# Reading an antibody interface on a DUF1249 protein

A tryptophan stands out on the strands of this target, a DUF1249 domain-containing protein from Betaproteobacteria. The surface it belongs to mixes hydrophobic side chains with acidic ones, and here we compare variants of an antibody Fv against it. Every structure and outcome is computed rather than measured, so effects on binding are at best reasonable guesses.

Target sequence: MNPNLFHRLYQRLSDLVPDLANVTLGSTFFAPPRIAGDMSIYCSVSSVQDGVIELEMAHDQVVKGEEQPAPWMVFRVDVVNQQAELLAVQDEWRYEVVYSEDNRANPRRIPMNLFAVNWLTIMLNLHSVFQPVAAPALTLA

Starting design: VH: QITLKESGPTLVKPTQTLTLTCTVSGFSLRIYAVHWIRQPPGKALEWLGVIRFSGKTIYNAAFMSRLTITKDNSKNQVVLTMNNMDPVDTATYYCARSVYSSNLLIYWGQGTLVTVSS VL: DIQMTQSPSSLSASVGDRVTITCKASQDIDNKLAWYQQKPGKAPKLLIYDASGRVTGVPDRFSGSGYGTDFTFTISSLQPEDIATYFCQQYDSSTVTFGQGTKLEIK

A model of the two together, with the target as the first chain:
């Protein structure tokens, strides 16, 4: 077991997402690849409540007119305690959800979160830091 | 980019069955729930039901005898079927995605008007 | 089912006025209440979540408050573009319910 696994996950997300503690619902971020032609990563804030943030993270899903299942992840981020948890992951080869509909943890919870730490480490090495993108916020006409 | 789009007939005769399709992009139906909501012209929003990641459905009790919500995860489609349509069912029908952890409806389709008349 | 009672059903106000709309839940919903704006022919647009949180890009003149059963939505200084119908939504239970809506007009 890696004590502080969830703190390490938080650290990776904090290194990738600028000003993570102060994001708002609907904020969107973009990290281009270091190598031209590789896929970009997008991050969107889908919930913010009492220092707990829900993040969606995915690669660019547009590949030459064919929709591909890009790697897609949901994280819960506890800013107050500086911990984060992977809640769901889907890509071409896998689909896993950490908590069932009755809130019971998947036995693979720890391996899934260890994978997330390793994956984000790779992403930090392959991509620039996320930059804010004009969010598709609600428009008041 | 996350999108939802409703499609199906715009005119249905009384007693017929309505079938609407919500085609989604930018998120996985294996992870997020999709809801159906309707709005009769000039009236309030009425929640019809939801289909969750597991395929579990929950319906508004007022409509549950006539509703079925299904999905095809691989086709990115959620389907609403409503039996025995009546002119009072004339409404704009929306599909919407909630956030992962609650029923907060953050992303909405543009809606499709369905008119029920002879 | 949690019922949402919204008032008033319609409201007429002048540009610059403070506008207040209320929603009352039939049972305690903690802070699980959202406010939507809907323009004619458009889908509802989320403005406020968790009773008081503003979605990114929503102007500061829009605010919400409340906890438990009584909730308030406020426009601090009404603008011409705020003409719309406003709805509350609870999301505390496995089902969703909306308030009846408030049609806001400019005098």
């Amino acid at each position: 077991m890696n004590p502080n696994l969830f703190h390490r996950l938080y650290q990776r997300l904090s290194d990738l997402v600028p000003d993570l503690a102060n994001v708002t619902l609907g904020s969107t971020f973009f990290a281009p690849p270091r190598i031209a032609g590789d896929m970009s990563i997008y991050c969107s804030v889908s919930s913010v409540q009492d220092g707990v943030i829900e993040l969606e993270m995915a690669h660019d899903q547009v590949v030459k007119g064919e929709e591909q299942p890009a790697p897609w992840m949901v994280f819960r981020v506890d800013v107050v305690n500086q911990q984060a948890e992977l809640l769901a992951v889907q890509d071409e080869w896998r689909y896993e959800v950490v908590y069932s509909e009755d809130n019971r943890a998947n036995p693979r919870r720890i391996p899934m979160n260890l994978f997330a730490v390793n994956w984000l480490t790779i992403m930090l090495n392959l991509h620039s830091v996320f930059q804010p993108v004009a969010a598709p916020a609600l428009t008041l006409a | 980019q996350i999108t939802l789009k409703e499609s199906g007939p715009t005119l249905v005769k009384p007693t017929q069955t309505l079938t609407l399709t919500c085609t989604v992009s930018g998120f996985s139906l294996r992870i997020y729930a999709v809801h159906w909501i309707r709005q009769p012209p000039g009236k309030a929003l009425e929640w019809l039901g939801v289909i969750r990641f597991s395929g579990k459905t929950i319906y508004n009790a007022a409509f549950m005898s006539r509703l079925t919500i299904t999905k095809d995860n691989s086709k990115n489609q959620v389907v609403l079927t409503m039996n025995n349509m009546d002119p009072v069912d004339t409404a704009t029908y929306y599909c919407a995605r909630s956030v992962y952890s609650s029923n907060l409806l953050i992303y909405w389709g543009q809606g499709t008007l369905v008119t029920v008349s002879s | 089912d949690i019922q949402m009672t919204q008032s008033p059903s319609s409201l007429s106000a002048s540009v610059g006025d403070r506008v207040t709309i209320t929603c009352k839940a039939s049972q305690d919903i903690d802070n699980k209440l959202a406010w939507y704006q809907q323009k004619p022919g458009k889908a509802p647009k989320l403005l406020i979540y968790d009773a008081s949180g503003r979605v990114t890009g929503v102007p500061d003149r829009f605010s919400g408050s409340g906890y438990g059963t009584d909730f308030t939505f406020t426009i601090s200084s009404l603008q011409p573009e705020d003409i719309a119908t406003y709805f509350c939504q609870q999301y505390d239970s496995s089902t969703v319910t909306f308030g009846q809506g408030t049609k806001l007009e400019i005098k």

Binder residues carry H: for the heavy chain or L: for the light chain, and target residues have no prefix. Numbering runs sequentially along each chain, without an antibody scheme. Each candidate is made from, and compared with, the best so far: the working design.

## The light-chain edge and the outer heavy-chain loops

Is predicted binding worse or better with L:Asn31Lys?

Result: Better. In CDR-L1, the asparagine only grazes Gln49, whereas lysine forms a salt bridge with the target's Asp50. The positive charge probably helps because L:Asp30 and L:Asp50 now also lie near that acid. The mutation joins the working design.

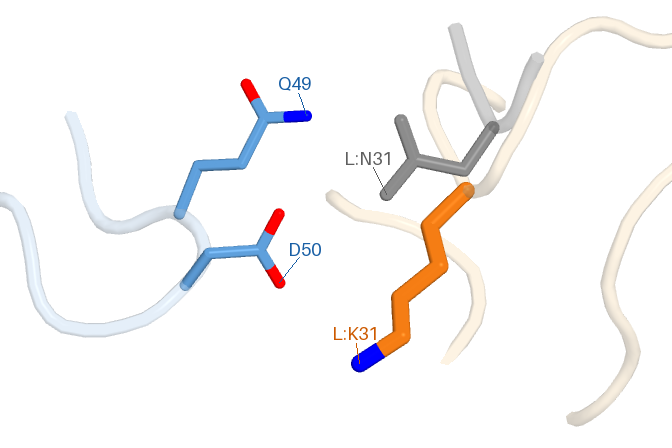
L:Asn31Lys beside Gln49 and Asp50, with the old side chain gray, the new one orange and target residues blue. The close-ups each come from a single predicted structure, whose polar contacts are dashed; the description keeps to bonds found in a majority of the models.

Is the H:Arg30Thr candidate expected to hold the target as well as before?

Result: No, far less well. The CDR-H1 arginine rests against Tyr95 and makes a backbone hydrogen bond to it. With threonine, no reliable bound arrangement emerges. A short, branched side chain may be a poor substitute for arginine's long stem.

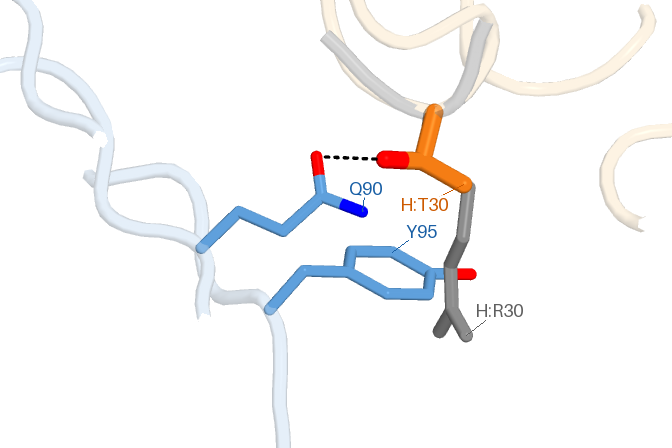
H:Arg30Thr with Gln90 and Tyr95.

Does pairing H:Ser54Asn with L:Tyr49Phe do anything to modelled binding?

Result: Yes, it weakens it greatly. H:Ser54 in CDR-H2 hydrogen-bonds to Glu101, while the framework residue L:Tyr49 bonds to the Leu25 backbone and lies against Leu25 and Val48. Both lose a hydroxyl, and the candidate cannot be placed with confidence. Either loss could be responsible.

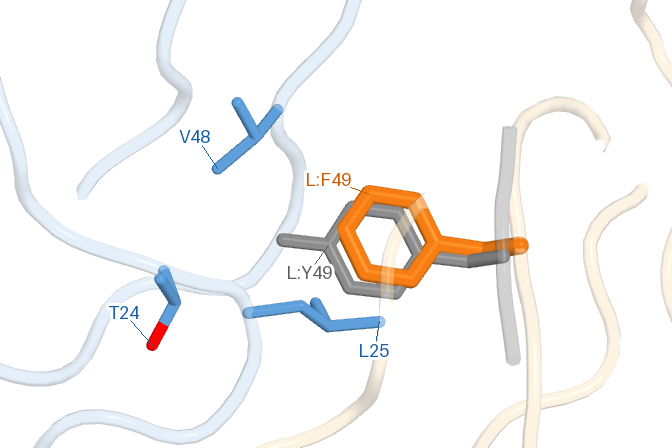
L:Tyr49Phe with Thr24, Leu25 and Val48.

Do H:Arg30Met and H:Lys56Ile improve predicted affinity?

Result: Yes, it improves. Methionine preserves arginine's packing and backbone bond with Tyr95, and isoleucine in CDR-H2 touches Glu101 as lysine does. These similar contacts do not explain the gain or say which mutation supplies it. Both are carried forward.

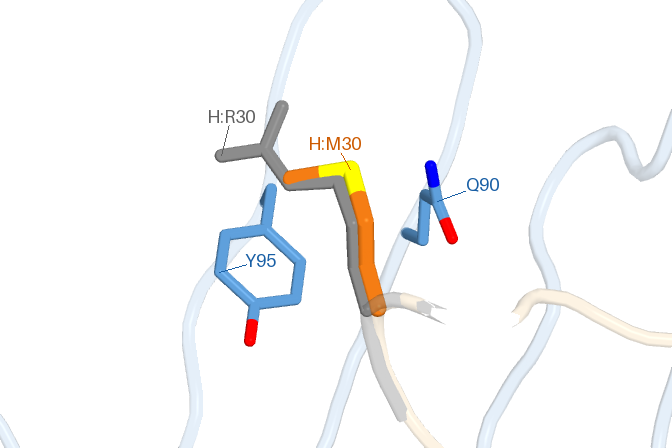
H:Arg30Met with Gln90 and Tyr95.

Is computed binding worse or better with H:Arg52Gln and L:Asp30Pro?

Result: Far worse. H:Arg52 lies against Glu101, and L:Asp30 sits near the like-charged Asp50 of the target. The candidate has no dependable placement. Losing a positive charge by Glu101, or constraining CDR-L1 with proline, may outweigh any relief from repulsion.

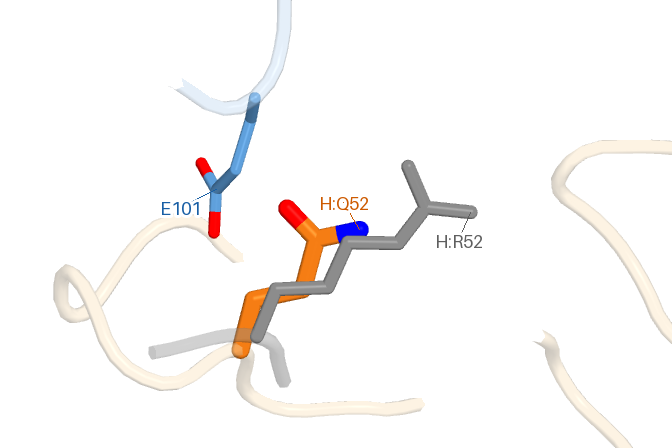
H:Arg52Gln with Glu101.

## The central strands

With H:Phe53His and H:Val99Thr, is the binder predicted to hold on as well?

Result: No, much less well. H:Phe53 covers Val97 and Glu101; histidine keeps Val97 and hydrogen-bonds to Tyr95. In CDR-H3, threonine retains valine's contact with Ser47 but loses Ser46. H:Tyr100 also gains a bond to the Leu87 backbone, so extra hydrogen bonds are no guarantee of a better design.

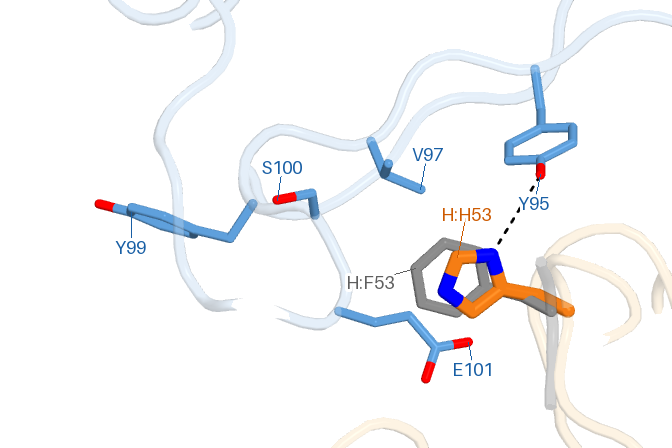
H:Phe53His with Tyr95, Val97 and Glu101.

Does H:Tyr32Met affect predicted binding at all?

Result: Yes, it weakens it sharply. This CDR-H1 tyrosine hydrogen-bonds to Glu56 and Trp72, and without it the modelled complex is uncertain. Methionine cannot replace those bonds, which may matter while the surrounding loops stay as they are.

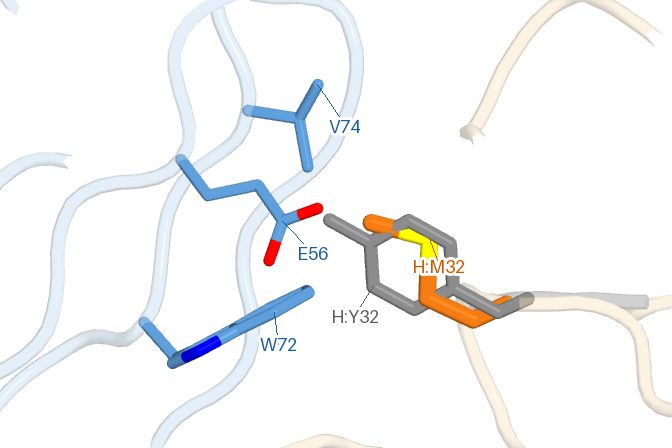
H:Tyr32Met with Glu56, Trp72 and Val74.

Does expected affinity rise with H:Ile31His and L:Asp50Gln?

Result: No, it drops steeply. H:Ile31 nestles against Ala88, while L:Asp50 in CDR-L2 touches Gln49 near the target's Asp50. No convincing complex is predicted. A polar ring may fit poorly by Ala88, though the two mutations cannot be judged separately.

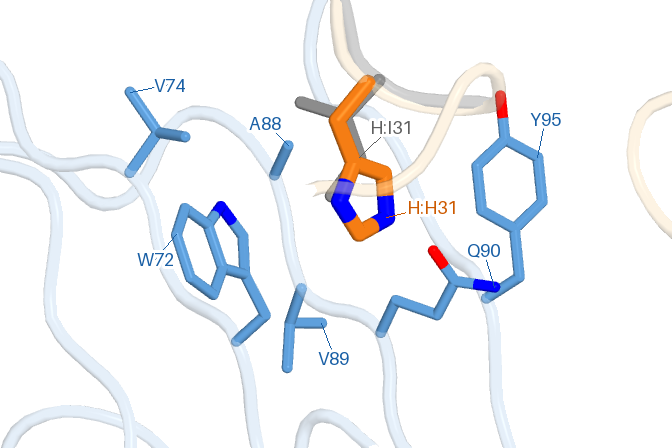
H:Ile31His laid onto the earlier design's pose, with Trp72, Ala88, Val89 and Tyr95.

Is modelled binding worse or better with H:Tyr100Leu?

Result: Much worse. This CDR-H3 tyrosine spans Val74, Leu87 and Ala88 and makes a backbone hydrogen bond to Glu54. Leucine leaves the binder's position unresolved. It is hydrophobic too, but probably lacks the reach and flat face this patch suits.

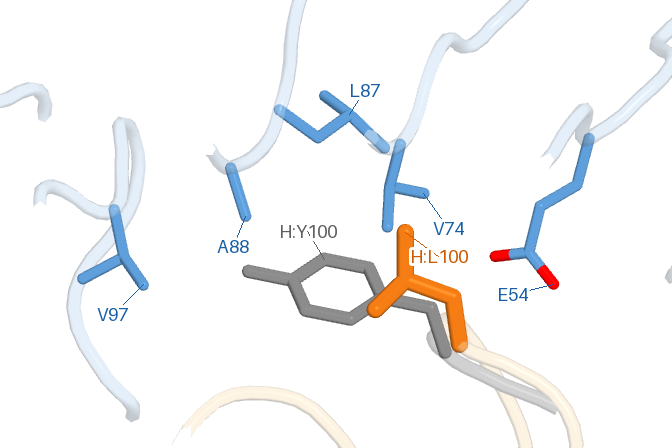
H:Tyr100Leu laid onto the earlier design's pose, with Glu54, Val74, Leu87 and Ala88.

Is a candidate with H:Tyr32Met and H:Val99Ser expected to keep its hold?

Result: Yes, and to hold even better. Methionine trades tyrosine's hydrogen bonds for packing against Glu56 and Trp72, while serine keeps Ser46 and gives up Ser47. Nearby, H:Phe27 now meets Trp72 and H:Ile31 reaches Val89.

The same methionine fares badly alone, so its value depends on H:Val99Ser. Perhaps the smaller serine lets CDR-H1 settle against the strands, although serine alone is untested. Both mutations enter the working design.

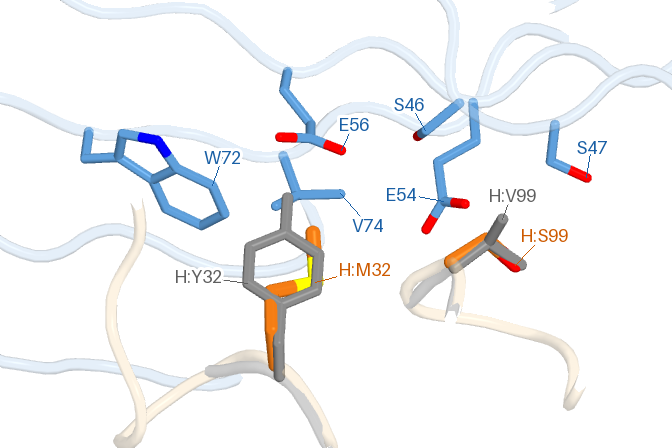
H:Tyr32Met and H:Val99Ser with Ser46, Ser47, Glu56 and Trp72.

## Around the rim: Leu25, Tyr95 and Leu138

Do H:Leu104Lys and L:Thr56Ile change computed binding?

Result: Yes, they weaken it greatly. In CDR-H3, lysine turns a glancing contact with Leu25 into packing and hydrogen-bonds to Ser47. In CDR-L2, isoleucine keeps the backbone-to-backbone bond with Leu25 but loses threonine's other bonds to Thr24, Leu25 and Ser27. The binder shifts, parting H:Phe27 from Trp72 and H:Ile31 from Val89. The missing hydroxyl is a plausible cause, but lysine could contribute.

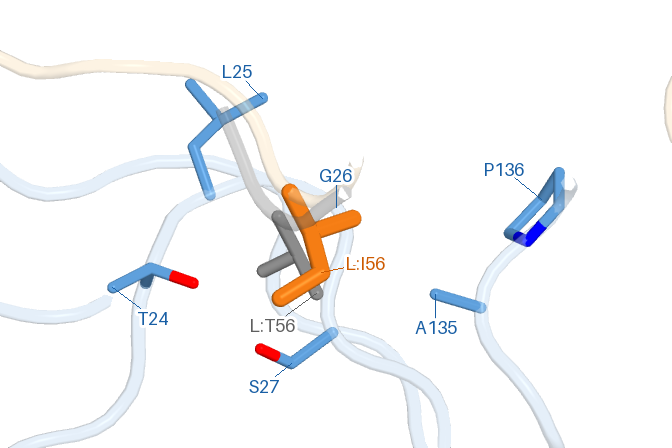
L:Thr56Ile with Thr24, Leu25, Gly26 and Ser27.

Do H:Met30Val and H:Ser54Arg improve predicted affinity?

Result: No, it falls a long way. The binder moves: valine meets Gln61 instead of Gln90 and Tyr95, and arginine bonds to the Asp91 backbone instead of Glu101. Packing is also lost at Val89 and Glu56, and between H:Arg52 and Glu101. Valine branches like the earlier threonine, which hints at a shared problem without isolating it.

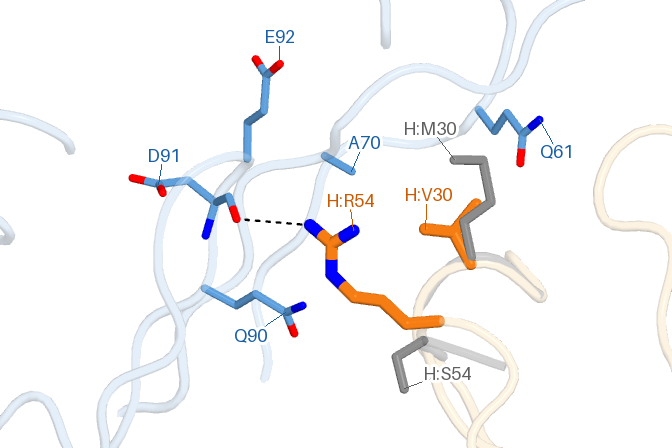
H:Met30Val and H:Ser54Arg, the old binder laid onto the new pose, with Gln61, Gln90 and Asp91.

Is expected binding worse or better with H:Met30Arg?

Result: Neither; it is about unchanged. Arginine still leans on Tyr95, though the backbone bond and Gln90 contact disappear, as does H:Ile31's contact with Val89. Either long side chain seems adequate. The working design keeps methionine.

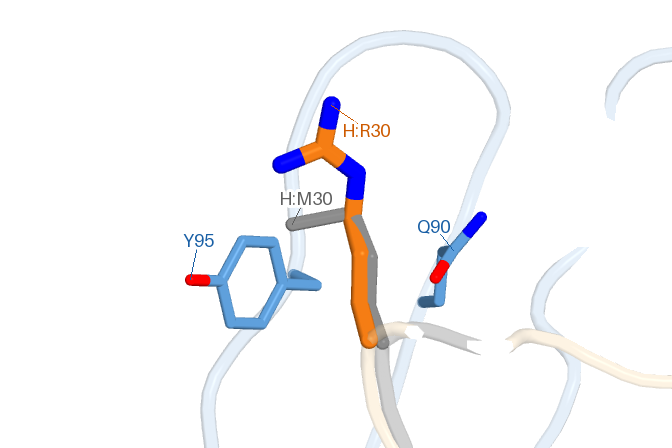
H:Met30Arg with Gln90 and Tyr95.

Does the modelled hold stay as strong with H:Gly26Met and H:Tyr107Val?

Result: No, it is far weaker. In CDR-H1, glycine merely brushes Trp72, and methionine only skims Trp72 and Pro69. In CDR-H3, valine loses tyrosine's packing against Leu138. H:Phe27 and H:Ser28 gain contacts, but H:Ile31 leaves Ala88 and Val89, and H:Met32 leaves Glu56. Either mutation could drive this rearrangement.

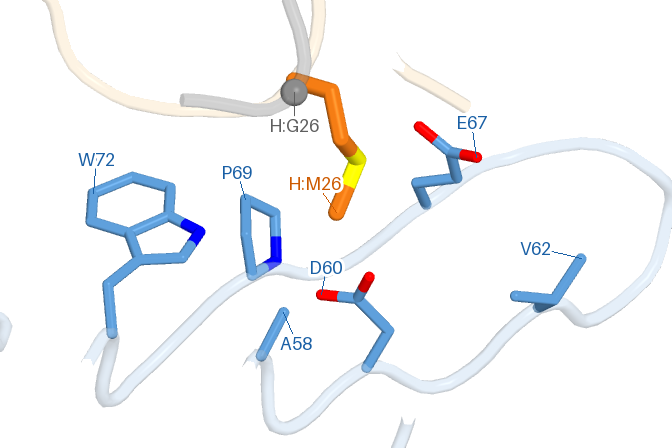
H:Gly26Met with Ala58, Pro69 and Trp72.

Does combining H:Met30Arg with H:Phe53Arg do anything to predicted binding?

Result: Not really, it is roughly neutral. H:Arg30 again keeps only the packing against Tyr95. H:Arg53 gives up Val97 but stays against Glu101 and bonds to the backbone of the target's Tyr99 and Ser100. H:Ser54 adds a backbone bond to Glu101. These polar gains may offset lost packing, including H:Ile31 on Val89 and H:Ser99 on Ser46. Neither mutation is kept.

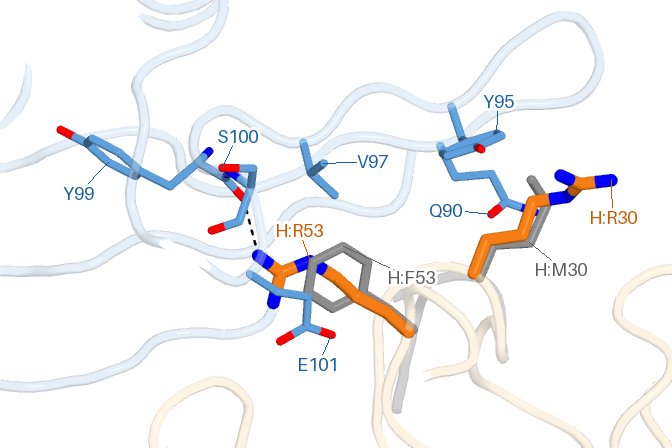
H:Phe53Arg and H:Met30Arg with the target's Tyr95, Val97, Tyr99, Ser100 and Glu101.

## The whole interface

The best design carries L:Asn31Lys, H:Arg30Met, H:Lys56Ile, H:Tyr32Met and H:Val99Ser. It ranks far above the start, and its interface is predicted with moderate confidence.

Final design: VH: QITLKESGPTLVKPTQTLTLTCTVSGFSLMIMAVHWIRQPPGKALEWLGVIRFSGITIYNAAFMSRLTITKDNSKNQVVLTMNNMDPVDTATYYCARSSYSSNLLIYWGQGTLVTVSS VL: DIQMTQSPSSLSASVGDRVTITCKASQDIDKKLAWYQQKPGKAPKLLIYDASGRVTGVPDRFSGSGYGTDFTFTISSLQPEDIATYFCQQYDSSTVTFGQGTKLEIK

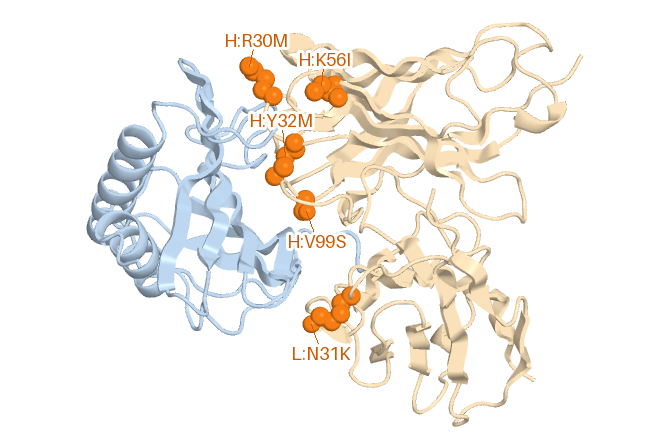
The final complex, with the target pale blue, the binder pale orange and side chains that differ from the start as orange spheres.

On the central strands, the predictions favor an aromatic H:Tyr100 over Val74, Leu87 and Ala88, with hydrophobic H:Phe27, H:Ile31 and H:Met32 around Trp72. That methionine is favored only alongside the small H:Ser99. Beside Tyr95, heavy position 30 suits a long, flexible methionine or arginine.

They also favor partners for the target's acids: L:Lys31 for Asp50, H:Ser101 for Glu54, H:Arg97 for Glu56, and H:Arg52 and H:Ser54 for Glu101. Heavy position 53 appears to accept phenylalanine or arginine.

The clearest things to avoid are threonine at heavy position 30, leucine at heavy position 100, and H:Met32 with H:Val99. Paired mutations suggest, less firmly, preserving the hydroxyls of H:Ser54, L:Tyr49 and L:Thr56, and the ring of H:Tyr107 against Leu138.